# Fitting a nanobody to a PqqD family chaperone

A site built from strands, loops and helices poses several chemical problems at once. Backbone groups need hydrogen-bond partners, nonpolar side chains need cover, and charged groups need either water or an opposite charge. Here that site belongs to a PqqD family chaperone of lasso peptide biosynthesis from Streptomyces, and the binder is a nanobody. Every structure and effect described comes from computational prediction, not measurement.

Target sequence: MTPLMAEQVSVVETEYGMVLLDERTGEYWQLTPSASTIVARLRDGGGVEEAVVALTRAFDVNEETARRDTLALVERLVQLQVMTR

Starting nanobody: DVQLVESGGGLVQAGGSLRLSCAASGFTFSDYWMYWGRQAPGKGREWVSGINPDGSHTAYASSVKGRFTISRDNAKNTLYLQMNNLKPEDTALYYCARGDGVRGFIYKISYWGQGTQVTVSS

Here is the predicted structure of the unmutated complex.
């Protein structure tokens, strides 16, 4: 499954992580470094498994936890209409 | 009620400096990420800077990095933005906002203040 950023969402890269702007609603969201890693892999056309690998390489987290967190983040971003499936 | 009140704006010549303040009330200021944003005439709102609760992490938009410094004084419930080497492009209504954590991965940026006008003449 390869979820996509919604067309109205702009991404601002920062030293801490990404800031997302939903240009339709005017809402801003700040992502943690780990959430930013997930979103970056998905924006590059990767899937959930590529995001999981990136998390396990960049952070002290096992594969099971990384997959759970990746799926949870994607679900949340779809609920916020920031991503589409 | 959460209240954020910005001050310190004004008219300044290009190359000049200003320090903005944001007085916070109605919540435990030291528990929250705080942010500055701005809106220039005819443009959408732009995220400018953020700072974590204890001030140990800061972040900046690329357009202001190296010129602007965000800081906070948790004893005074006040957020600051030091703006140096101001450019006409920095002309905007500047406002502060508070972050609300969402399950540890993502923070909603909300409770925007009324704003303080900064006008940079060339």
């Amino acid at each position: 499954m390869t979820p996509l950023m919604a067309e109205q969402v702009s991404v601002v890269e920062t030293e801490y992580g990404m800031v997302l702007l939903d240009e339709r609603t005017g809402e801003y969201w700040q992502l943690t470094p780990s959430a930013s890693t997930i979103v970056a892999r998905l924006r590059d056309g990767g899937g959930v498994e590529e995001a999981v690998v990136a998390l396990t390489r960049a952070f002290d987290v096992n594969e099971e936890t990384a997959r759970r967190d990746t799926l949870a983040l994607v679900e949340r971003l779809v609920q916020l209409q920031v991503m589409t499936r | 009620d959460v209240q954020l009140v910005e001050s310190g704006g004004g008219l300044v010549q290009a190359g000049g400096s200003l320090r903005l303040s944001c007085a916070a009330s109605g919540f435990t200021f030291s528990d929250y990420w705080m942010y500055w944003g701005r809106q220039a005439p005819g443009k959408g709102r732009e995220w400018v800077s953020g700072i974590n609760p204890d001030g140990s992490h800061t972040a900046y938009a690329s357009s202001v990095k190296g010129r602007f410094t965000i800081s906070r004084d948790n004893a005074k419930n006040t957020l600051y933005l030091q703006m140096n080497n101001l450019k006409p492009e920095d002309t905007a209504l500047y406002y502060c906002a508070r972050g609300d954590g969402v399950r540890g991965f993502i923070y909603k940026i909300s409770y925007w203040g009324q704003g303080t006008q900064v006008t940079v003449s060339s």

Residues are numbered sequentially along each chain, not by an antibody scheme. At the start, the binder's CDR3 loop pairs with the backbone of target Tyr28, Gln30 and Thr32, while CDR1 and framework residues cover the neighboring surface. Each mutant makes one edit to the working design, the best design so far.

## The target's strand around Gln30

Binder Tyr35, in CDR1, rests against target Gln30 and hydrogen-bonds to it. For predicted binding, is Tyr35→Phe an improvement or a regression?

A regression, so tyrosine stays. Phenylalanine still lies against Gln30, and binder Val102 gains contact with target Arg76, but the hydrogen bond is gone. The hydroxyl probably matters because it gives the glutamine's amide a partner.

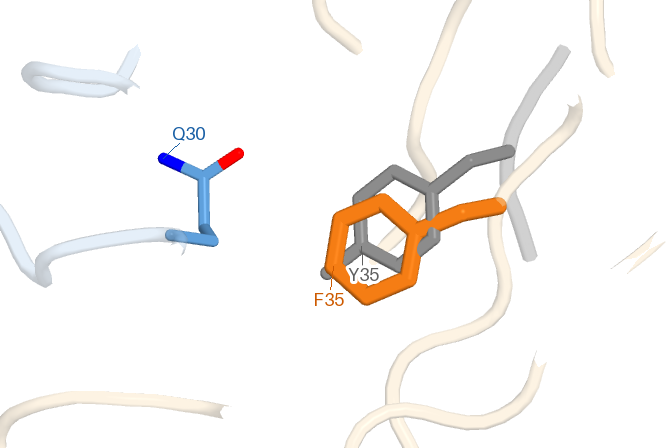
Tyr35→Phe is shown beside target Gln30, with the old side chain gray, the new one orange and the target blue. Only one of the repeated predictions is pictured each time, with dashes for its possible hydrogen bonds; a bond that most other predictions lack is treated as absent in the text.

Binder Tyr107, in CDR3, makes a backbone-to-backbone hydrogen bond with target Gln30. What would you anticipate from Tyr107→Ser?

A decline in predicted binding. That bond survives, but binder Tyr60 loses a hydrogen bond to target Glu15, and binder Phe105 loses one to target Thr32. Serine favors an extended strand less than tyrosine does, which may loosen the pairing.

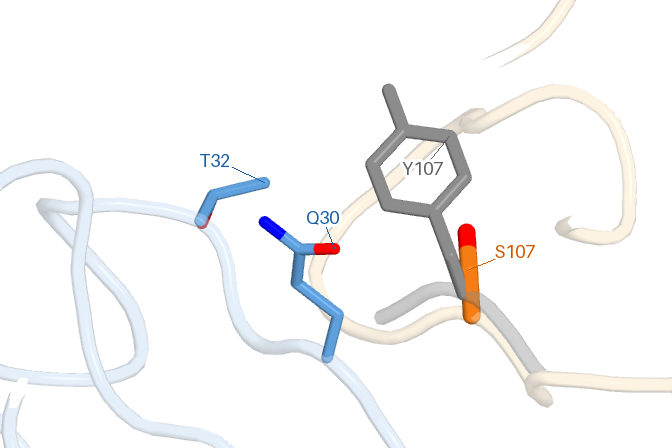
Tyr107→Ser is shown with target Gln30 and Thr32.

## CDR3 against the helices

Binder Phe105 hydrogen-bonds through its backbone to target Thr32 and lies against target Ala35, Asp69 and Leu73. Is predicted binding gained or reduced with Phe105→Asp?

Gained, and the edit enters the working design. Aspartate keeps the backbone pairing and touches Thr32 and Ala35. Binder Ile106 now reaches target Leu73 and Arg76, and binder Arg103 also meets Arg76. In this version of the loop, removing the ring may let its neighbors settle against the helix.

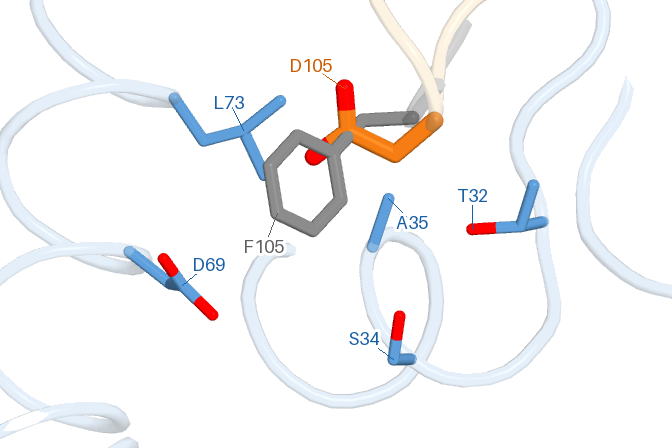
Phe105→Asp appears among target Thr32, Ala35, Asp69 and Leu73.

Binder Arg103 now leans on target Ala72 and Arg76. Does Arg103→Gly strengthen the binder's hold?

Yes, modelled binding strengthens, and the edit is carried forward. Glycine only grazes Arg76, and binder Trp112 loses contact with target Tyr28, so added contact does not explain the gain. The loop may benefit from less bulk, or from a backbone shape that glycine adopts easily.

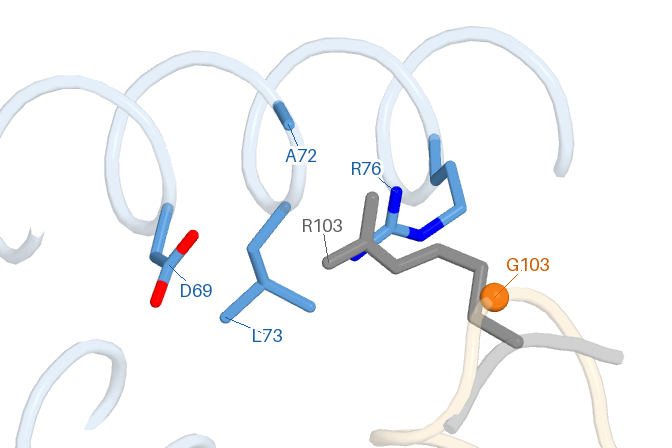
Arg103→Gly is drawn with target Asp69, Ala72, Leu73 and Arg76.

In this working design, binder Asp105 pairs with the backbone of target Thr32 and forms a salt bridge with target Arg76. Would skipping the reversal, Asp105→Phe, mean missing a better binder?

No, it is predicted to bind about the same, and aspartate stays. Phenylalanine keeps the backbone bond and trades the salt bridge for contact with target Asp69 and Leu73. Aspartate's earlier advantage apparently depends on the surrounding loop, since it disappears once binder position 103 is glycine.

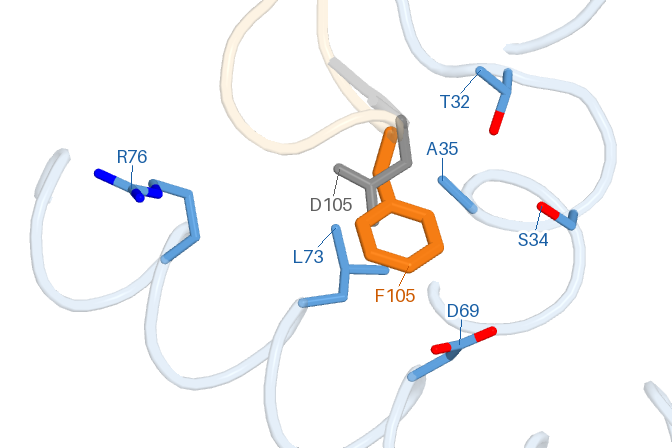
Asp105→Phe is shown near target Thr32, Asp69, Leu73 and Arg76.

## The flanks of the paired strand

Binder His57, in CDR2, sits against Tyr16 in a target loop. If we make His57→Leu, do we lose affinity?

No, predicted affinity is kept, though without a gain the edit is not adopted. Leucine also covers Tyr16, and binder Trp112 regains target Tyr28. The contact seems not to need histidine's ring.

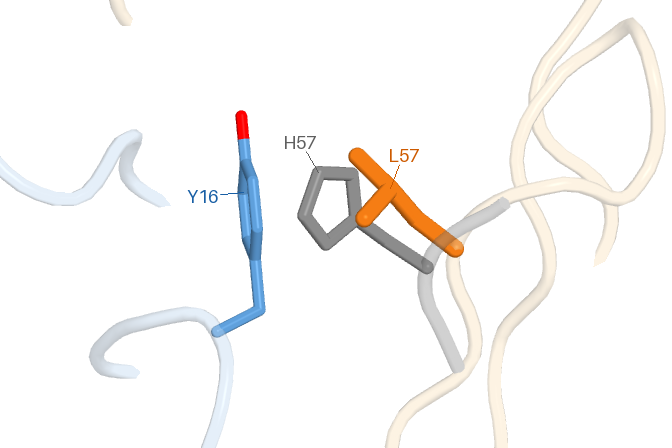
His57→Leu appears beside target Tyr16.

Binder Gly103 makes only glancing contact with target Arg76. Is the Gly103→Glu mutant an improvement or a regression?

A large predicted regression. Despite its opposite charge, glutamate finds no stable contact with Arg76 or any other target residue. Binder Ile106 gains target Leu31 but loses Leu77, and added contacts from binder Glu46 and Trp112 to target Tyr28 do not compensate. Glycine beats long side chains of either charge, suggesting that size or backbone freedom governs this position.

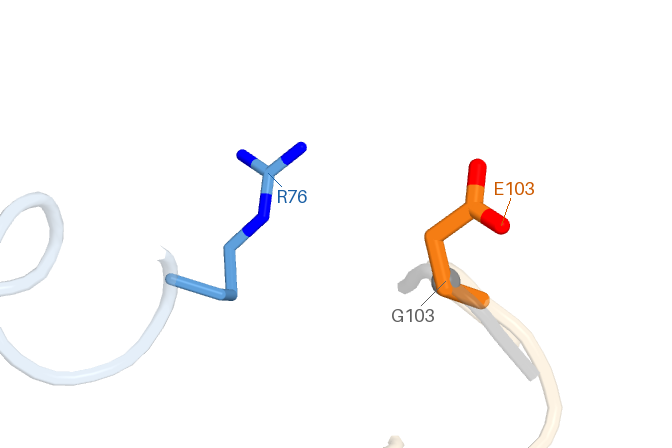
Gly103→Glu is drawn with target Arg76.

Binder Lys108, in CDR3, forms a salt bridge with target Glu27 and lies along target Trp29. What would you expect from Lys108→Phe?

A steep decline in predicted binding. The mutant cannot be placed reliably on the target, so its contacts are unknown. Lysine plausibly suits this spot because it offers both a hydrocarbon stem for the tryptophan and a charged tip for the glutamate, which a rigid, neutral ring cannot do.

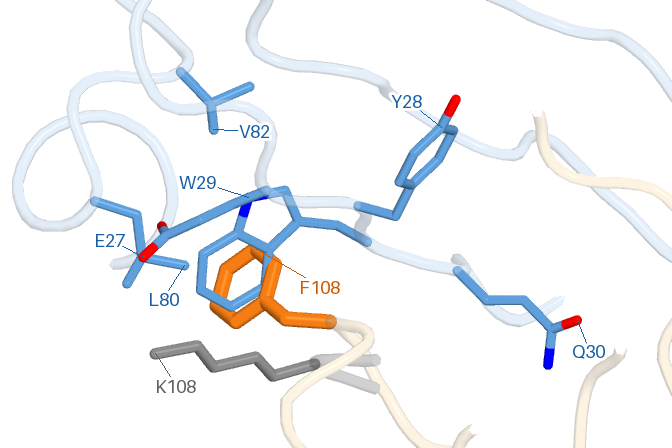
Lys108→Phe is laid onto the earlier design's pose, near target Glu27, Trp29, Leu80 and Val82.

## CDR3 along target Gln30 to Thr32

Binder Asp105 has its backbone bond to target Thr32 and its salt bridge to target Arg76. Is binding gained or reduced with Asp105→Ser?

Neither; predicted binding is essentially unchanged, and aspartate remains. Serine keeps the backbone bond, while binder Ile106 picks up target Leu31. The salt bridge appears dispensable, since three quite different side chains perform alike in this loop.

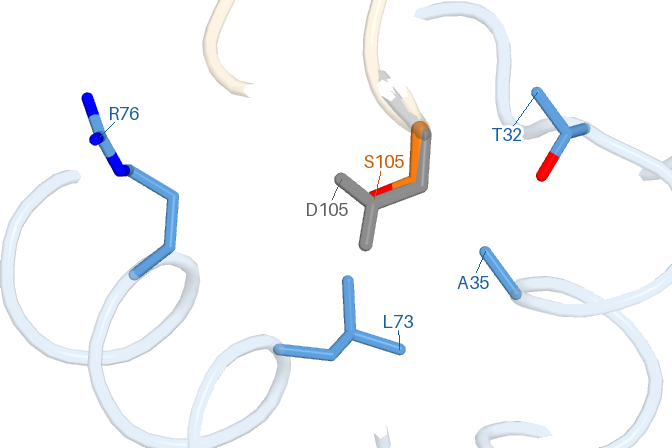
Asp105→Ser is shown with target Thr32, Ala35, Leu73 and Arg76.

Binder Tyr107 still holds target Gln30 backbone to backbone. Does Tyr107→Ile strengthen the binder's grip?

No, computed binding stays roughly level, so tyrosine is retained. Isoleucine preserves the bond and adds contact with Gln30, and binder Ile106 again reaches target Leu31. Isoleucine and tyrosine both favor strands, which could explain why this replacement is tolerated and serine is not.

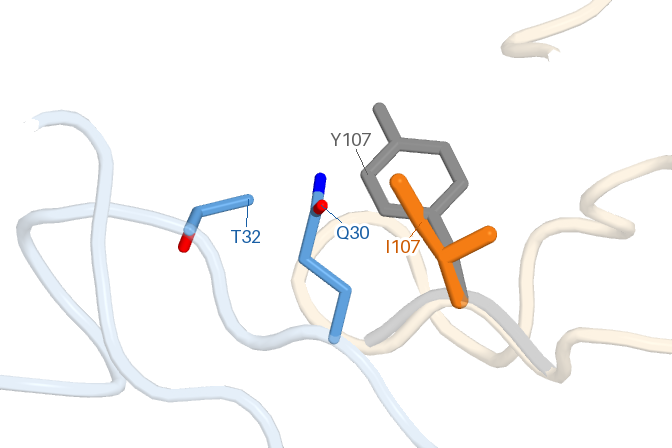
Tyr107→Ile appears alongside target Gln30 and Thr32.

Binder Gly104 only brushes target Thr32. Would leaving Gly104→Asp off the panel mean missing a better binder?

Yes, it is predicted to bind better, and it joins the working design. Aspartate likewise hardly meets Thr32, so its own contacts do not explain the gain. Binder Ile106 adds target Leu31, but that also happens in mutants that bring no benefit. An effect on loop shape or local charge is possible.

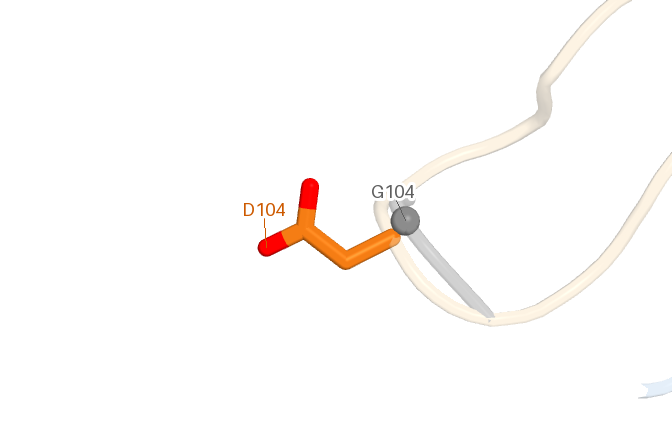
Gly104→Asp is shown with no target residue close enough to be drawn.

## CDR1 and CDR2 at the target's Tyr16 loop

Binder Trp33, in CDR1, spans target Tyr16 and Gln30. If we make Trp33→Tyr, do we lose affinity?

Yes, predicted affinity falls sharply. Tyrosine touches the same residues, and binder Lys108 adds packing against target Glu27, so the contacts alone do not account for the loss. The larger indole may fill this space more completely than a phenol can.

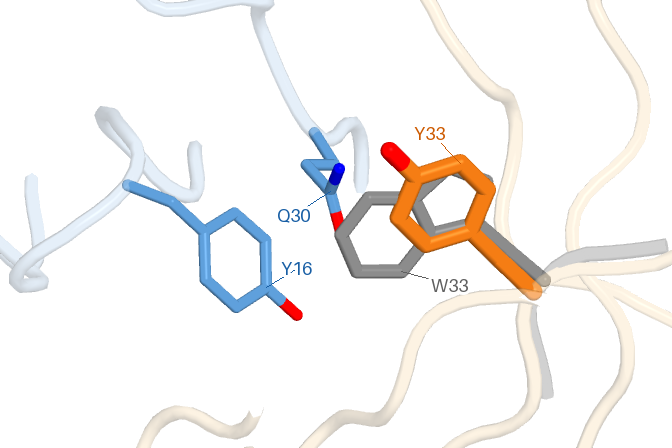
Trp33→Tyr is drawn with target Tyr16 and Gln30.

Binder Ala59, in CDR2, lies just within reach of target Thr14, Glu15 and Tyr16. Is Ala59→Gln an improvement or a regression?

A regression in modelled binding. Glutamine hydrogen-bonds to target Thr14 and Gln30 and rests on Tyr16, but binder Tyr60 loses its backbone hydrogen bond to Glu15. The longer side chain may nudge the target loop away, and its new bonds may not repay the cost of shedding water.

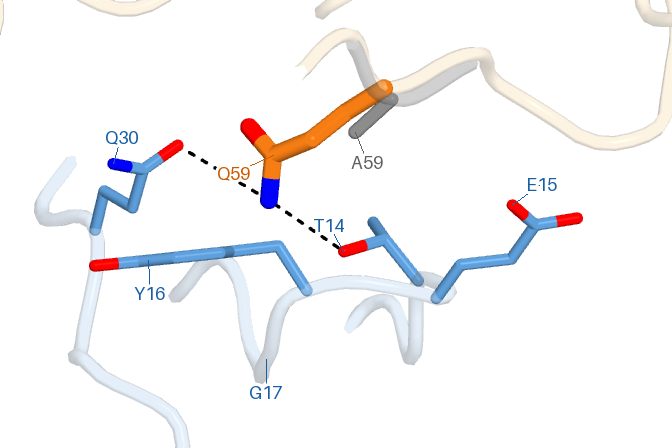
Ala59→Gln appears among target Thr14, Glu15, Tyr16 and Gln30.

Binder His57 still rests on target Tyr16. What outcome would you anticipate for His57→Gln?

Essentially no predicted change, and histidine stays. Glutamine keeps the Tyr16 contact. With aromatic, aliphatic and amide side chains on par, this position seems undemanding.

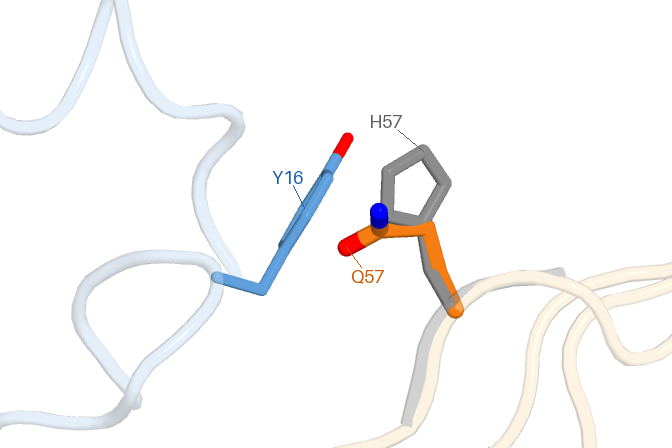
His57→Gln is shown next to target Tyr16.

## CDR3 across strand and helix

Binder Ile109 pairs with the backbone of target Tyr28 and also presses against that residue. Is binding gained or reduced with Ile109→Val?

Reduced, in the prediction. Valine retains both interactions, so no lost partner explains the result. Being one carbon smaller, it may simply fit less snugly against the tyrosine.

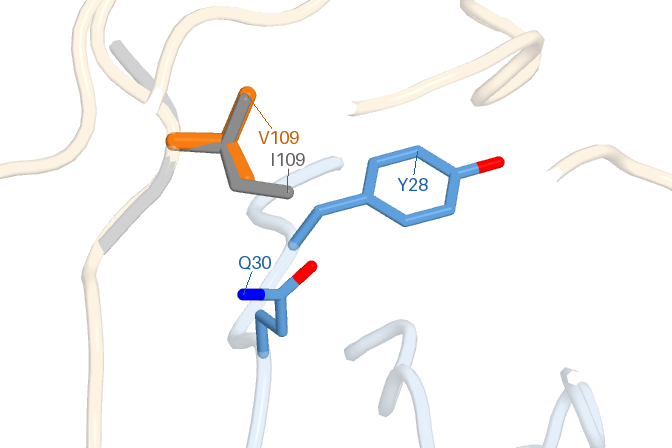
Ile109→Val is drawn with target Tyr28 and Gln30.

Binder Val102 lightly touches target Trp29 and Arg76. Does Val102→Thr strengthen the binder's hold?

No, predicted binding becomes much weaker. This is despite a new backbone hydrogen bond with Arg76 and added packing of binder Lys108 against target Glu27. The contacts offer no clear cause. Threonine resembles valine in shape but swaps a methyl for a hydroxyl, so the loop may need a nonpolar group here to hold its form.

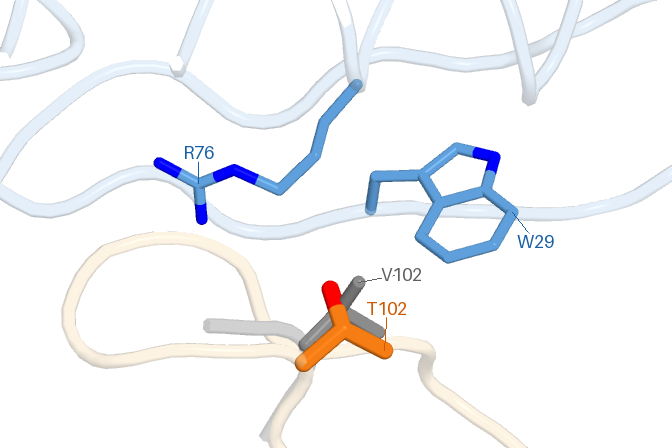
Val102→Thr appears with target Trp29 and Arg76.

Binder Ile106 nestles among Trp29 and Leu31 of the target's strand and Leu73, Leu77 and Leu80 of its helix. Would passing over Ile106→Asp mean missing a better binder?

No, predicted binding drops steeply, and no dependable model of the complex emerges. Aspartate would probably have to bury its charge in a hydrophobic pocket while giving up the packing that isoleucine supplies.

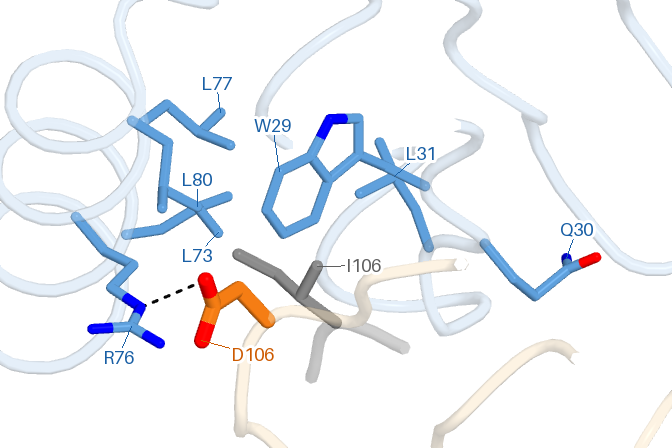
Ile106→Asp is shown with target Trp29, Leu31, Leu73, Leu77 and Leu80.

Binder Tyr107 sits midway along the paired segment, bonded to the backbone of target Gln30. If we make Tyr107→Pro, do we lose affinity?

Yes, expected affinity falls greatly, and the mutant's placement is uncertain. Proline has no backbone NH to donate and its ring restricts the chain, so it likely disrupts the strand pairing.

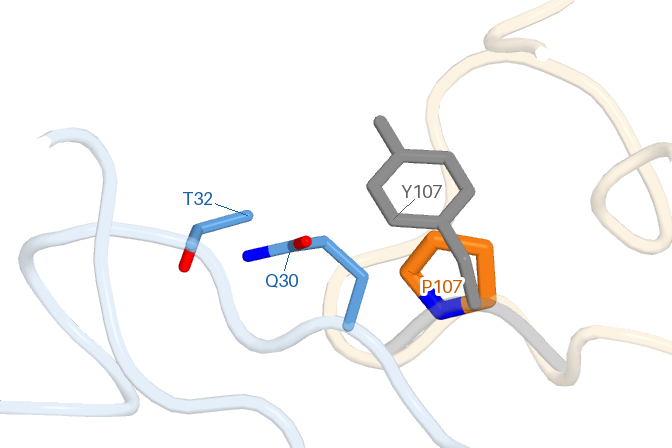
Tyr107→Pro is drawn beside target Gln30 and Thr32.

The working design thus keeps Tyr107 and its backbone bond to target Gln30. Is Tyr107→Arg an improvement or a regression?

A predicted regression. Arginine keeps the backbone bond and adds another hydrogen bond to Gln30, so the contacts do not explain the loss. Across the edits here, a largely nonpolar, strand-favoring residue seems to matter more than an extra polar contact.

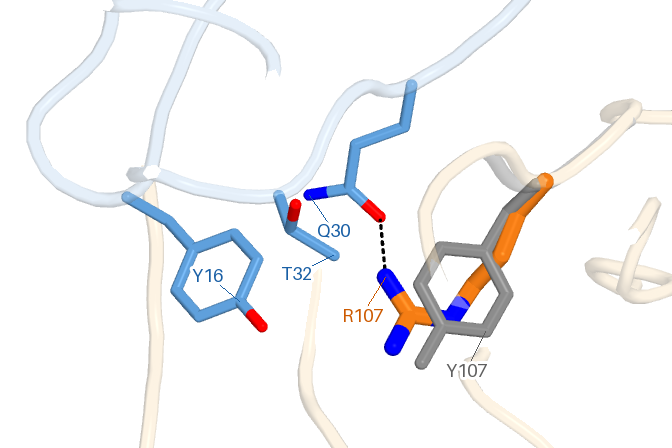
Tyr107→Arg appears with target Tyr16, Gln30 and Thr32.

## The whole interface

The best design carries Arg103→Gly, Gly104→Asp and Phe105→Asp. It is predicted to bind far better than the starting nanobody, and its interface is modelled with confidence.

Final sequence: DVQLVESGGGLVQAGGSLRLSCAASGFTFSDYWMYWGRQAPGKGREWVSGINPDGSHTAYASSVKGRFTISRDNAKNTLYLQMNNLKPEDTALYYCARGDGVGDDIYKISYWGQGTQVTVSS

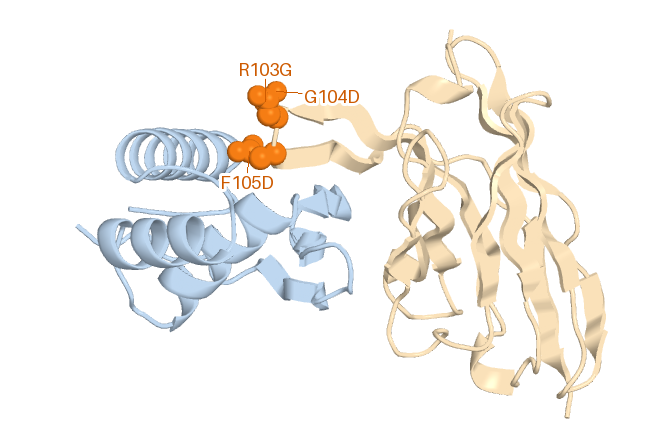
The final complex is shown with the target pale blue, the binder pale orange and the side chains that differ from the start as orange spheres.

The predictions favor a binder whose positions 105, 107 and 109 pair with the backbone of target Thr32, Gln30 and Tyr28. Along that segment, they favor hydrophobic Ile106 between the target's strand and helix, tyrosine or isoleucine at 107, Lys108 against target Glu27 and Trp29, and isoleucine over valine at 109. Just before it, they prefer nonpolar Val102, glycine at 103 and aspartate at 104, although these scarcely meet the target.

Outside CDR3, they favor the broad ring of binder Trp33 over target Tyr16 and Gln30, and the hydroxyl of binder Tyr35 beside Gln30. The binder's framework also takes part, with Arg45, Trp47 and Trp112 at target Tyr28, and Tyr60 and Lys65 at target Glu15, though no mutant tests these. Binder position 57 tolerates varied side chains, as does 105 once Gly103 is present.

The predictions argue against charge at binder position 106, proline, serine or arginine at 107, phenylalanine at 108, and long side chains at 59 or 103. They also give little reason to chase extra hydrogen bonds, since edits at 59, 102 and 107 each add such bonding and still weaken predicted binding.